# Fitting a minibinder to a bacterial glutaredoxin

How does a small protein grip a surface where greasy side chains sit among charges and exposed backbone? Covering nonpolar groups is favorable, but polar groups stripped of water need new partners. A glutaredoxin from Gammaproteobacteria poses this problem to an 82-residue minibinder. All structures and binding effects here are computed, and would need confirming by experiment.

Target: MFDSWFNSPKTSVTEVTRTPEEQARVDAATATLALYQYDSCMFCARVRRAIAALKLDIEIRDVMMNRDHYRDLMTFGGSTTVPCLRIGKDDDPARSEWMYESADIVAYLERRFGAGATG

Starting binder: QPRWLFDYTLEDLERFLRIMERQRRRLGPAEFLDYLGFVFGHMSEGPSLRELHEDIERNGGPEERRLFERYFPEFAEVLDAQ

Predicted complex (target, then binder):
């Protein structure tokens, strides 16, 4: 039996539908988020899928192709691993929260922006 | 024992393998091994290349194996080189 390896207990992020007003609030809230990642990272892909399903406009920062983004992780995040979500309202990375682990990031995004959430 | 050390879809696996194939063709052998070191060394919860291969062997179906054969046929040789 080789039907699918997607039969794991992993929870899928539910796609959302929003009014234009709700989406505007979400877009304003995501303006201070950034995802540090690179294309070939499969766990980054997991986060990118959640972002798409939740219809979020989050800045994508490639750490393999951009040394400044890599330096941000080392200097402010405390680890050079990806995915990492920078959470902050300001452009001050020293005051931002740096969230690692794809499962934690997905749970955070779903809690904050998922169905029934206010943002 | 958990089925997976990490979470991915078949589409993610195919995208990953296509990128690996492109880099393998573009880079020389030593440069490709350095690239693999970066890729697997900077995933916060990811497997090693060996762990990924073992997971596919243990839990994968014919589609996963076919993708590996298509995009990464020398997989065993790369594992031995690491």
């Amino acid at each position: 039996m080789f039907d699918s390896w997607f039969n794991s207990p992993k929870t899928s992020v539910t796609e959302v539908t929003r009014t234009p007003e709700e989406q505007a609030r979400v877009d304003a809230a995501t303006a201070t988020l950034a995802l540090y990642q690179y294309d070939s990272c499969m766990f980054c892909a997991r986060v990118r899928r959640a972002i798409a399903a939740l219809k979020l406009d989050i800045e994508i920062r490639d750490v393999m192709m951009n040394r400044d983004h890599y330096r941000d992780l080392m200097t402010f995040g405390g680890s050079t691993t990806v995915p990492c979500l920078r959470i902050g309202k300001d452009d001050d990375p020293a005051r931002s929260e740096w969230m690692y682990e794809s499962a934690d990031i997905v749970a955070y995004l779903e809690r904050r922006f998922g169905a029934g959430a206010t943002g | 024992q958990p089925r997976w050390l990490f979470d991915y879809t078949l589409e993610d696996l195919e995208r990953f393998l296509r990128i690996m194939e492109r880099q393998r063709r573009r880079l020389g052998p030593a440069e490709f091994l350095d690239y693999l070191g970066f890729v697997f060394g900077h995933m916060s919860e990811g497997p090693s290349l060996r762990e990924l291969h073992e997971d596919i062997e243990r839990n994968g179906g014919p589609e996963e194996r076919r993708l590996f054969e298509r995009y990464f046929p020398e997989f065993a040789e790369v594992l031995d080189a690491q």

Each step makes substitutions in the binder and is compared with the best design so far.

## The central loop and its surroundings

What comes of aspartate in place of both Glu11 and Glu45, asparagine in place of Met20 and isoleucine in place of Val39? Predicted affinity falls, and no reliable pose emerges. Glu45, in the binder's central loop, had hydrogen-bonded to the backbone and side chain of target Ser102, and Val39 had lain against target Tyr38. The shorter aspartate may not reach the serine, though any of the four could be responsible.

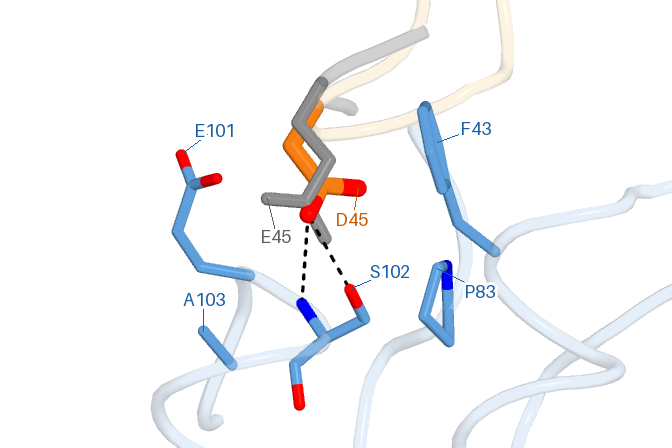
Aspartate in place of Glu45 near target Phe43, Glu101 and Ser102, with the old side chain gray, the new one orange and target residues blue. Dashes in these pictures mark polar contacts in a single prediction; only those that persist from model to model count as bonds in the text.

How about serine in place of both Ile19 and Met43, lysine in place of Ser44 and glutamine in place of Leu52? Predicted affinity falls, with the binding position uncertain. Binder Ile19 had touched target Ser40, Met43 had covered target Cys41 and Phe43, and Leu52 had met target Met42. Turning all three polar plausibly costs packing, while Ser44's hydrogen bonds to target Val82 are also at stake.

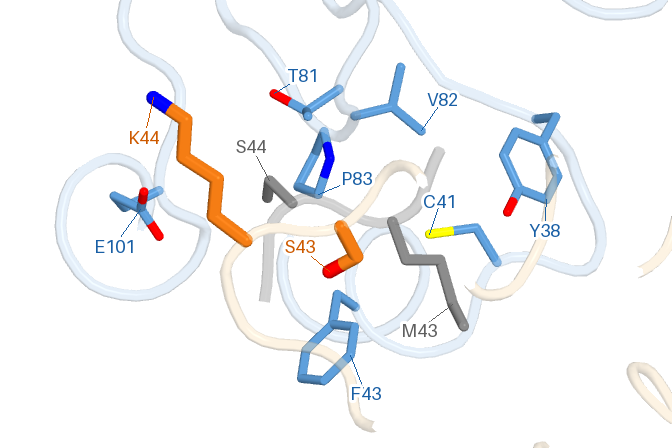
Serine in place of Met43 and lysine in place of Ser44, near target Cys41, Phe43 and Val82.

What follows from glutamate in place of Asp7, arginine in place of Tyr8, alanine in place of Tyr35 and proline in place of Arg65? Predicted affinity falls, and the model cannot place the binder confidently. Two useful-looking rings are gone: Tyr8 rested on target Met42, while Tyr35 touched target Met64 and hydrogen-bonded to target Ser40. Proline could also disturb the binder's fourth helix.

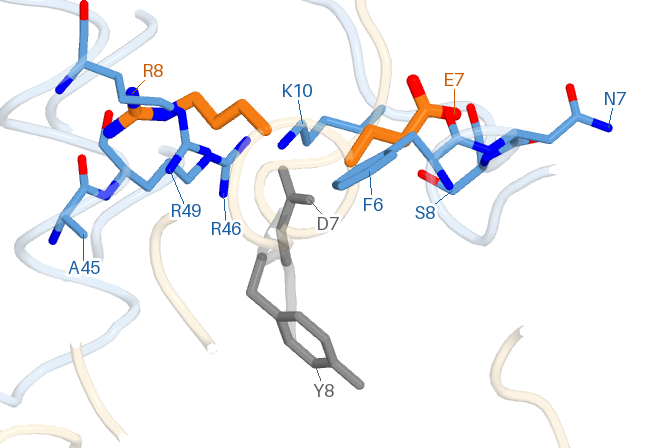
Arginine in place of Tyr8 and glutamate in place of Asp7, overlaid on the earlier pose near target Arg46 and Arg49.

What does tyrosine in place of Leu52, in the third helix, do alone? Predicted affinity rises, and this becomes the best design so far. The leucine sat against target Met42, whereas the tyrosine only grazes it, so the contacts do not explain the gain.

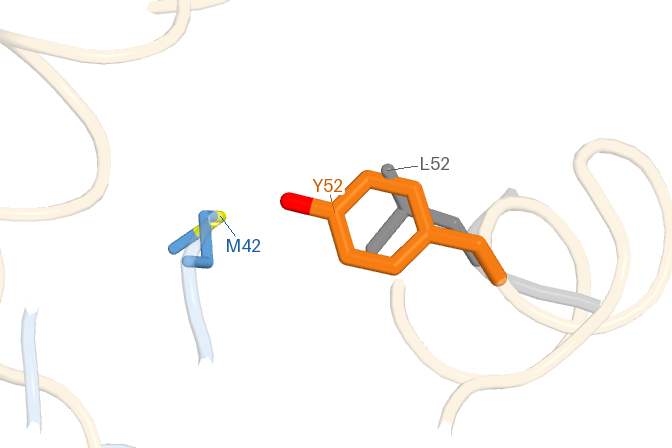
Tyrosine in place of Leu52, with target Met42.

## The N-terminal loop

How does the design take aspartate in place of Phe6, phenylalanine in place of Tyr8, isoleucine in place of Leu13 and alanine in place of Asp55? Predicted affinity falls. Binder Phe6 had covered target Met42 and Phe43, but the aspartate holds no lasting contact. Binder Phe8 and Trp4 both pick up target Phe43, apparently without making up the difference.

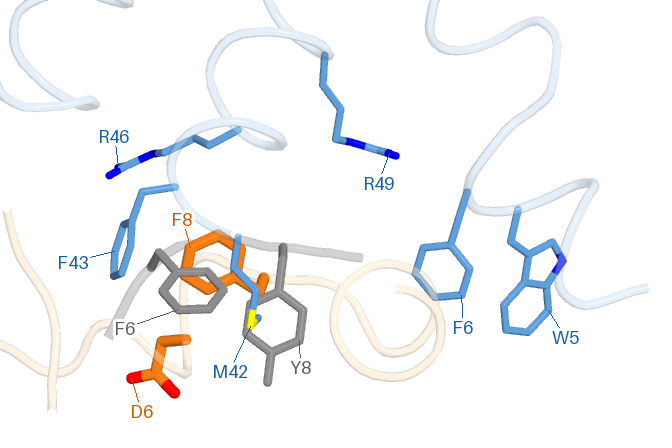
Phenylalanine in place of Tyr8 and aspartate in place of Phe6, near target Met42 and Phe43.

And methionine in place of Phe6, by itself? Predicted affinity falls here too. Though nonpolar, methionine also loses hold of target Met42 and Phe43. Both results suggest that a flat, rigid ring suits this position better than a charged or flexible chain.

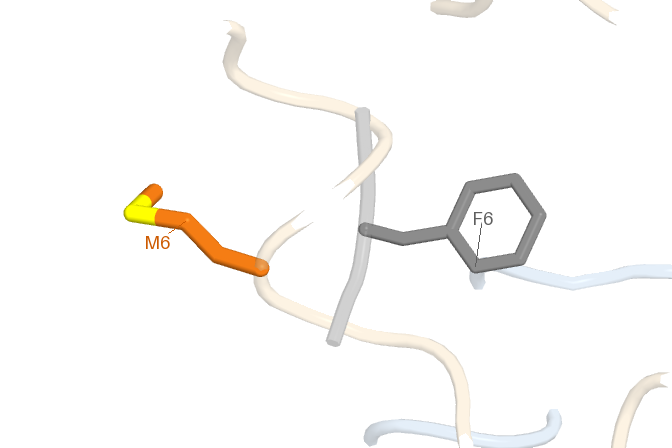
Methionine in place of Phe6, with no target residue near enough to draw.

## The central loop and the outlying positions

What happens with glutamine in place of Met43 and glutamate in place of Ser44? Predicted affinity rises sharply, and both are carried forward. Binder Gln43 gives up target Cys41, keeps target Phe43 and hydrogen-bonds through its backbone to target Tyr38. Where Ser44 touched target Thr81, Glu44 lies against target Phe43, pairs backbones with target Val82 and hydrogen-bonds to the backbone and side chain of target Ser102.

Glu44 thus takes the role Glu45 had at the start, and those bonds seem to outweigh the like charge of target Glu101. Binder His42 also trades a hydrogen bond with target Tyr70 for bonds to target Thr80. The two substitutions arrive together, so neither gets sole credit.

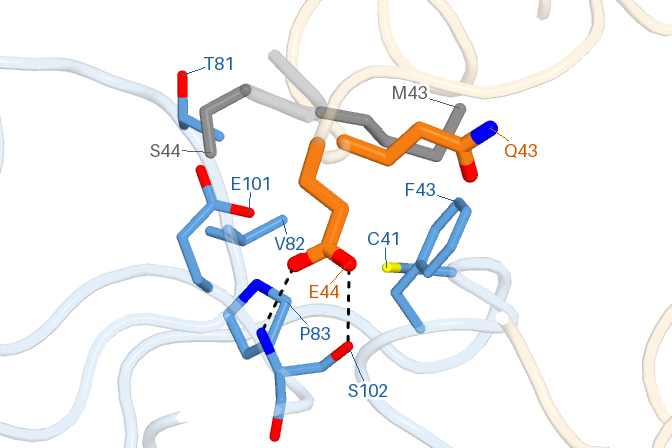
Glutamate in place of Ser44 and glutamine in place of Met43, near target Phe43, Val82, Glu101 and Ser102.

What about arginine in place of Asn59 and glutamate in place of Phe75? Predicted affinity falls. Neither original residue held the target, and Arg59 now reaches target Met1, Trp5 and Phe6. Added contact evidently does not guarantee a better design.

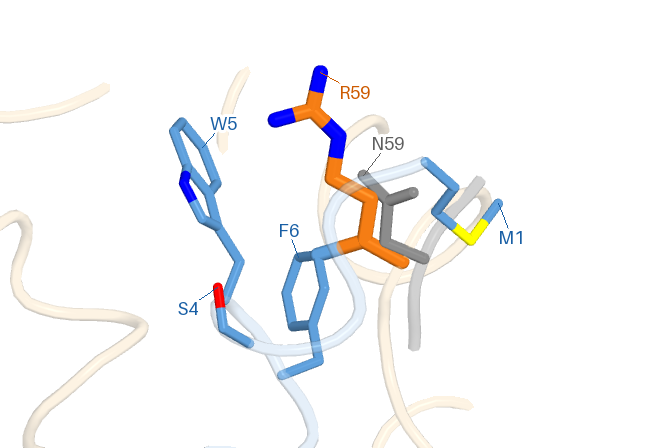
Arginine in place of Asn59, near target Met1, Trp5 and Phe6.

Where do isoleucine in place of Trp4, glutamine in place of Thr9, and methionine in place of both Asp12 and Glu64 lead? Predicted affinity falls steeply, leaving no dependable pose. Binder Trp4, Thr9 and Glu64 had touched target Trp5, Arg49 and Phe6, respectively. Asp12 had formed a salt bridge with target Arg49, which methionine cannot do, making it one suspect among four.

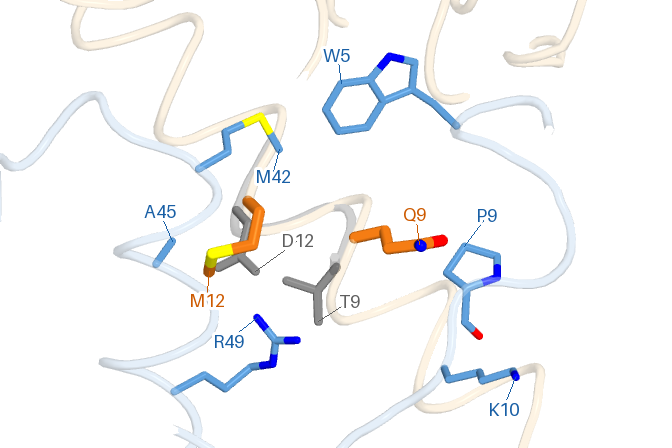
Methionine in place of Asp12 and glutamine in place of Thr9, overlaid on the earlier pose near target Met42 and Arg49.

What is the effect of glutamate in place of Phe75 alone? Predicted affinity falls, although neither residue makes steady contact with the target. Perhaps the ring supports the binder's own fold from the fourth helix. This substitution could also account for the loss when it accompanied Arg59.

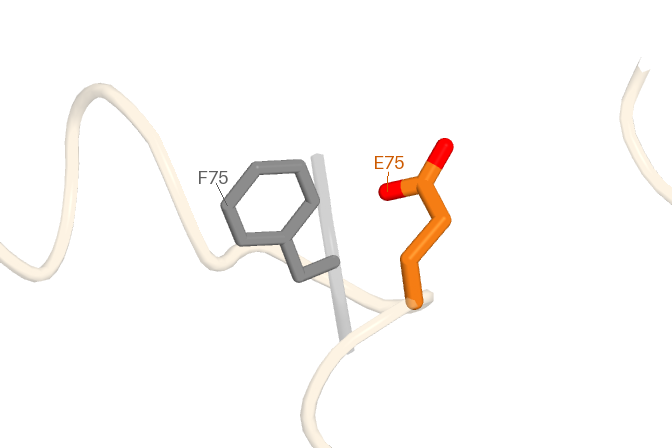
Glutamate in place of Phe75, with no target residue within drawing range.

## Around the target's arginines and nonpolar patch

How do leucine in place of Asp7 and asparagine in place of Glu45 fare? Predicted affinity falls. Binder Asp7 had salt bridges to target Arg46 and Arg49 and a hydrogen bond to the backbone of target Ser12, all exchanged for leucine's contact with target Phe43. Binder position 45 merely brushes that ring before and after.

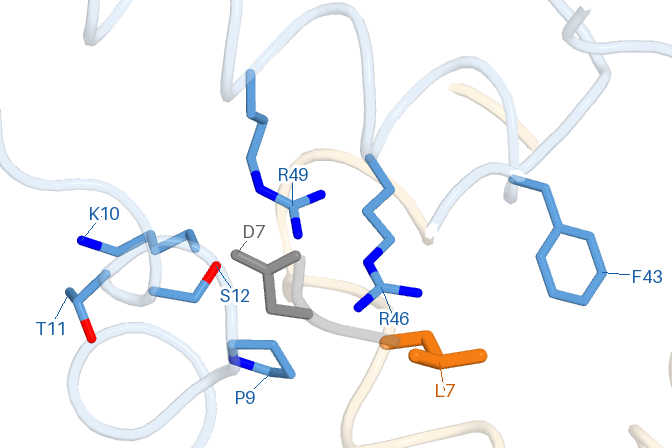
Leucine in place of Asp7, near target Phe43, Arg46 and Arg49.

What if leucine in place of Asp7 is the only substitution? Predicted affinity holds about level, and the design keeps Asp7. The same polar bonds disappear, perhaps offset by packing on target Phe43. This points to Asn45, alone or in combination, as the cause of the previous loss.

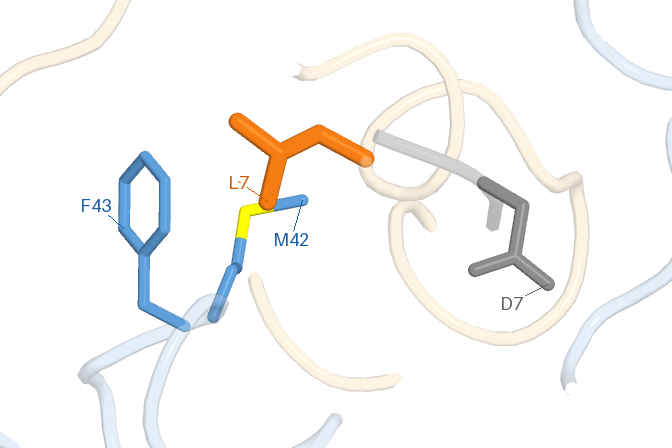
Leucine in place of Asp7, with target Met42 and Phe43.

What results from phenylalanine in place of Tyr8, arginine in place of Glu14, alanine in place of Asp34 and isoleucine in place of Glu51? Predicted affinity rises, and all four join the best design so far. Binder Phe8 covers target Phe43 as well as Met42, and Ile51 finds target Phe2 where the glutamate had no partner. Positions 14 and 34 stay out of steady contact. Wider nonpolar packing is a reasonable explanation, though Phe8 also appeared in an earlier set that lost ground.

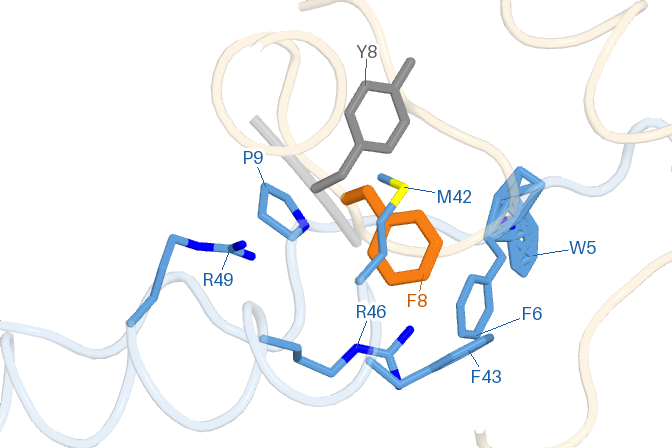
Phenylalanine in place of Tyr8, near target Met42 and Phe43.

How does the interface respond to asparagine in place of Leu5 and methionine in place of Ile19? Predicted affinity falls. Leu5 lay against target Trp5, whereas asparagine only skims target Lys10 and Arg46, and binder Trp4 takes up the contact. Met19 touches target Asp39 and Ser40 just as isoleucine did, so losing leucine is the more visible cost.

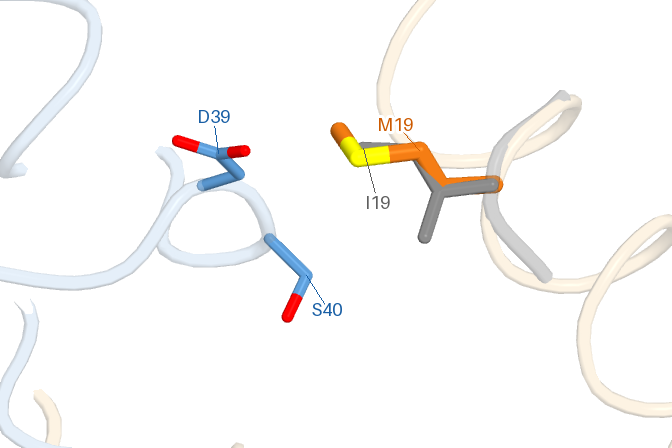
Methionine in place of Ile19, beside target Asp39 and Ser40.

## The margins of the interface

What do asparagine in place of Glu45 and arginine in place of Asn59 do together? Predicted affinity falls a long way. The binder shifts, and its position 45 grazes target Glu101 instead of target Phe43, while Arg59 finds no steady partner. New contacts form with target Cys41, Met42 and Phe43, so the size of the loss is hard to read from contacts. Glu45 may help shape its loop.

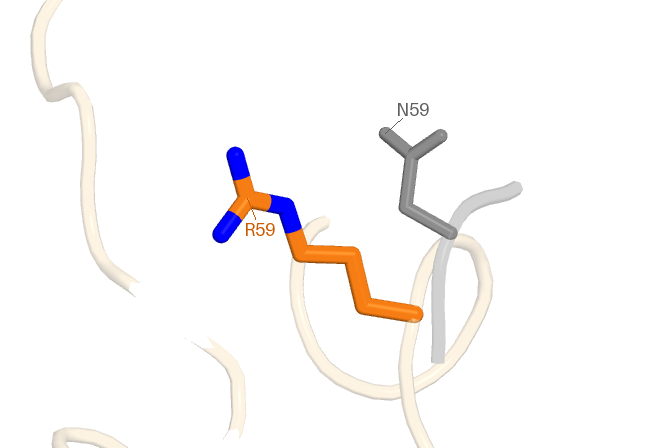
Arginine in place of Asn59, with no target residue close enough to show.

And alanine in place of Arg25, with arginine in place of Asn59? Predicted affinity falls and the pose moves. Neither position holds the target before or after, leaving the cause unclear. Every design carrying Arg59 has lost ground, but always alongside another substitution.

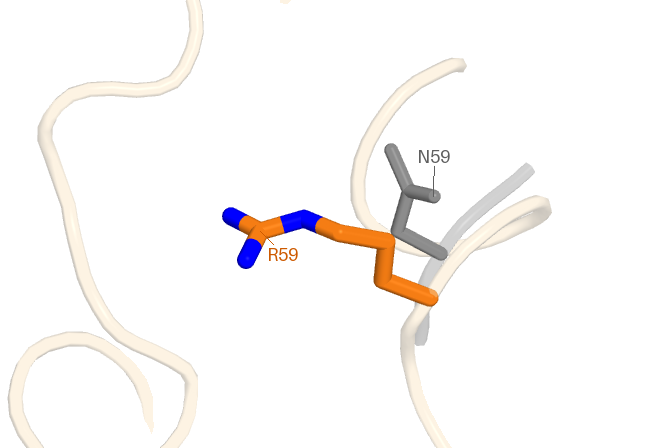
Arginine in place of Asn59, drawn without any neighboring target residue.

What about asparagine in place of Arg3 and serine in place of Asp7? Predicted affinity is essentially unchanged, and neither is kept. Arg3 had only brushed target Ser8 and Pro9. Binder position 7, by now without salt bridges, loses contact with target Lys10 but still hydrogen-bonds to target Arg49 through its backbone, which serine supplies equally well.

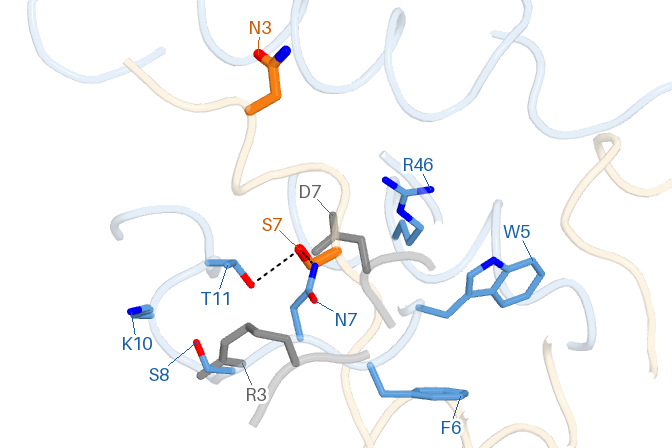
Serine in place of Asp7 and asparagine in place of Arg3, near target Ser8, Lys10 and Arg46.

## The site beside target Ser102

What happens with arginine in place of Glu44 and glutamine in place of Glu45? Predicted affinity falls sharply, and no convincing pose is found. A positive charge might seem suited to target Glu101, but arginine's side chain donates hydrogen bonds, whereas glutamate accepted them from target Ser102. That mismatch is a likely cause, though Gln45 may contribute.

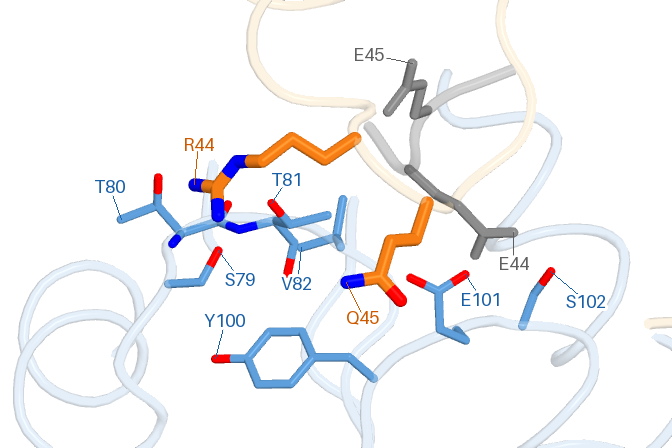
Arginine in place of Glu44 and glutamine in place of Glu45, overlaid on the earlier pose near target Val82, Glu101 and Ser102.

What follows from tyrosine in place of Phe8 and serine in place of Glu44, both starting residues? Predicted affinity falls by a wide margin, and the binder shifts. Ser44 still bonds to target Val82 but does not reach target Ser102. Tyr8 keeps target Met42 but loses target Phe43, and binder Gln43 loses its bond to target Tyr38. This supports the value of Phe8 and Glu44 without separating their effects.

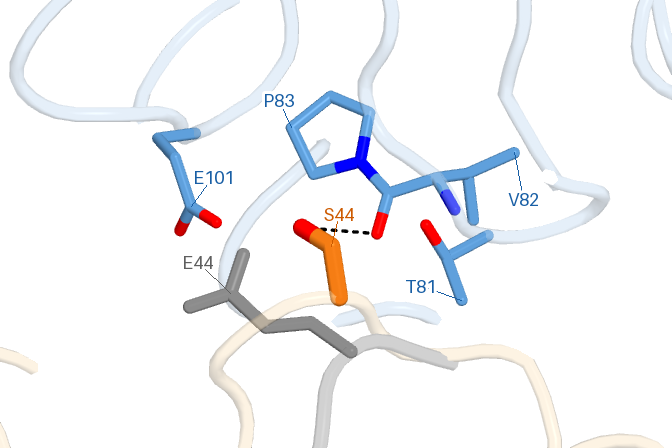
Serine in place of Glu44, near target Thr81, Val82 and Glu101.

## What this target wants

The best design overall carries Phe8, Arg14, Ala34, Gln43, Glu44, Ile51 and Tyr52. Its predicted affinity is far above the start's, and its interface is modelled with confidence.

Final binder: QPRWLFDFTLEDLRRFLRIMERQRRRLGPAEFLAYLGFVFGHQEEGPSLRIYHEDIERNGGPEERRLFERYFPEFAEVLDAQ

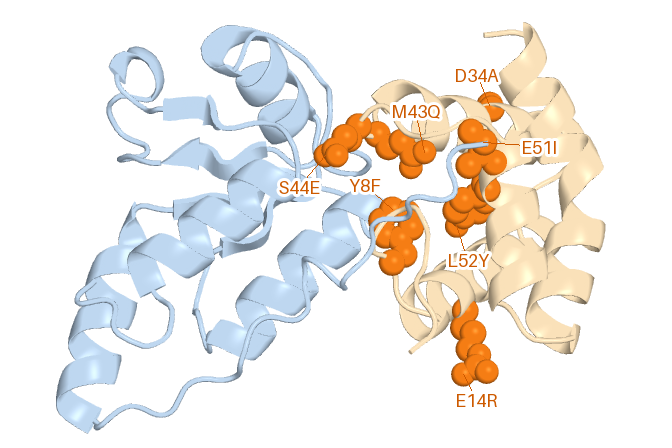
The whole final complex, with the target pale blue, the binder pale orange and side chains that differ from the start as orange spheres.

The predictions favor a central loop that satisfies the target's polar groups. Binder Glu44 offers a side chain long enough to accept hydrogen bonds from target Ser102, even beside target Glu101. Binder His42 bonds to target Thr80, and loop backbone bonds to target Tyr38 and Val82.

Around that loop, they favor rings and nonpolar chains: binder Phe8 over target Met42 and Phe43, Leu5 on target Trp5, and Ile51 on target Phe2. Binder Phe16 also covers target Met42, while Tyr35 and Phe38 lie against target Met64, and Asp12 pairs with target Arg49. None of these is tested alone. Binder position 7 is more forgiving, tolerating leucine or serine.

The predictions argue against giving up the binder's Phe6 or Phe75, even though neither holds the target in the final model, and they support keeping Tyr52. With less certainty, they discourage short or positive side chains at binder position 44, asparagine at 45, arginine at 59, and polar replacements for residues that cover the target's nonpolar patches.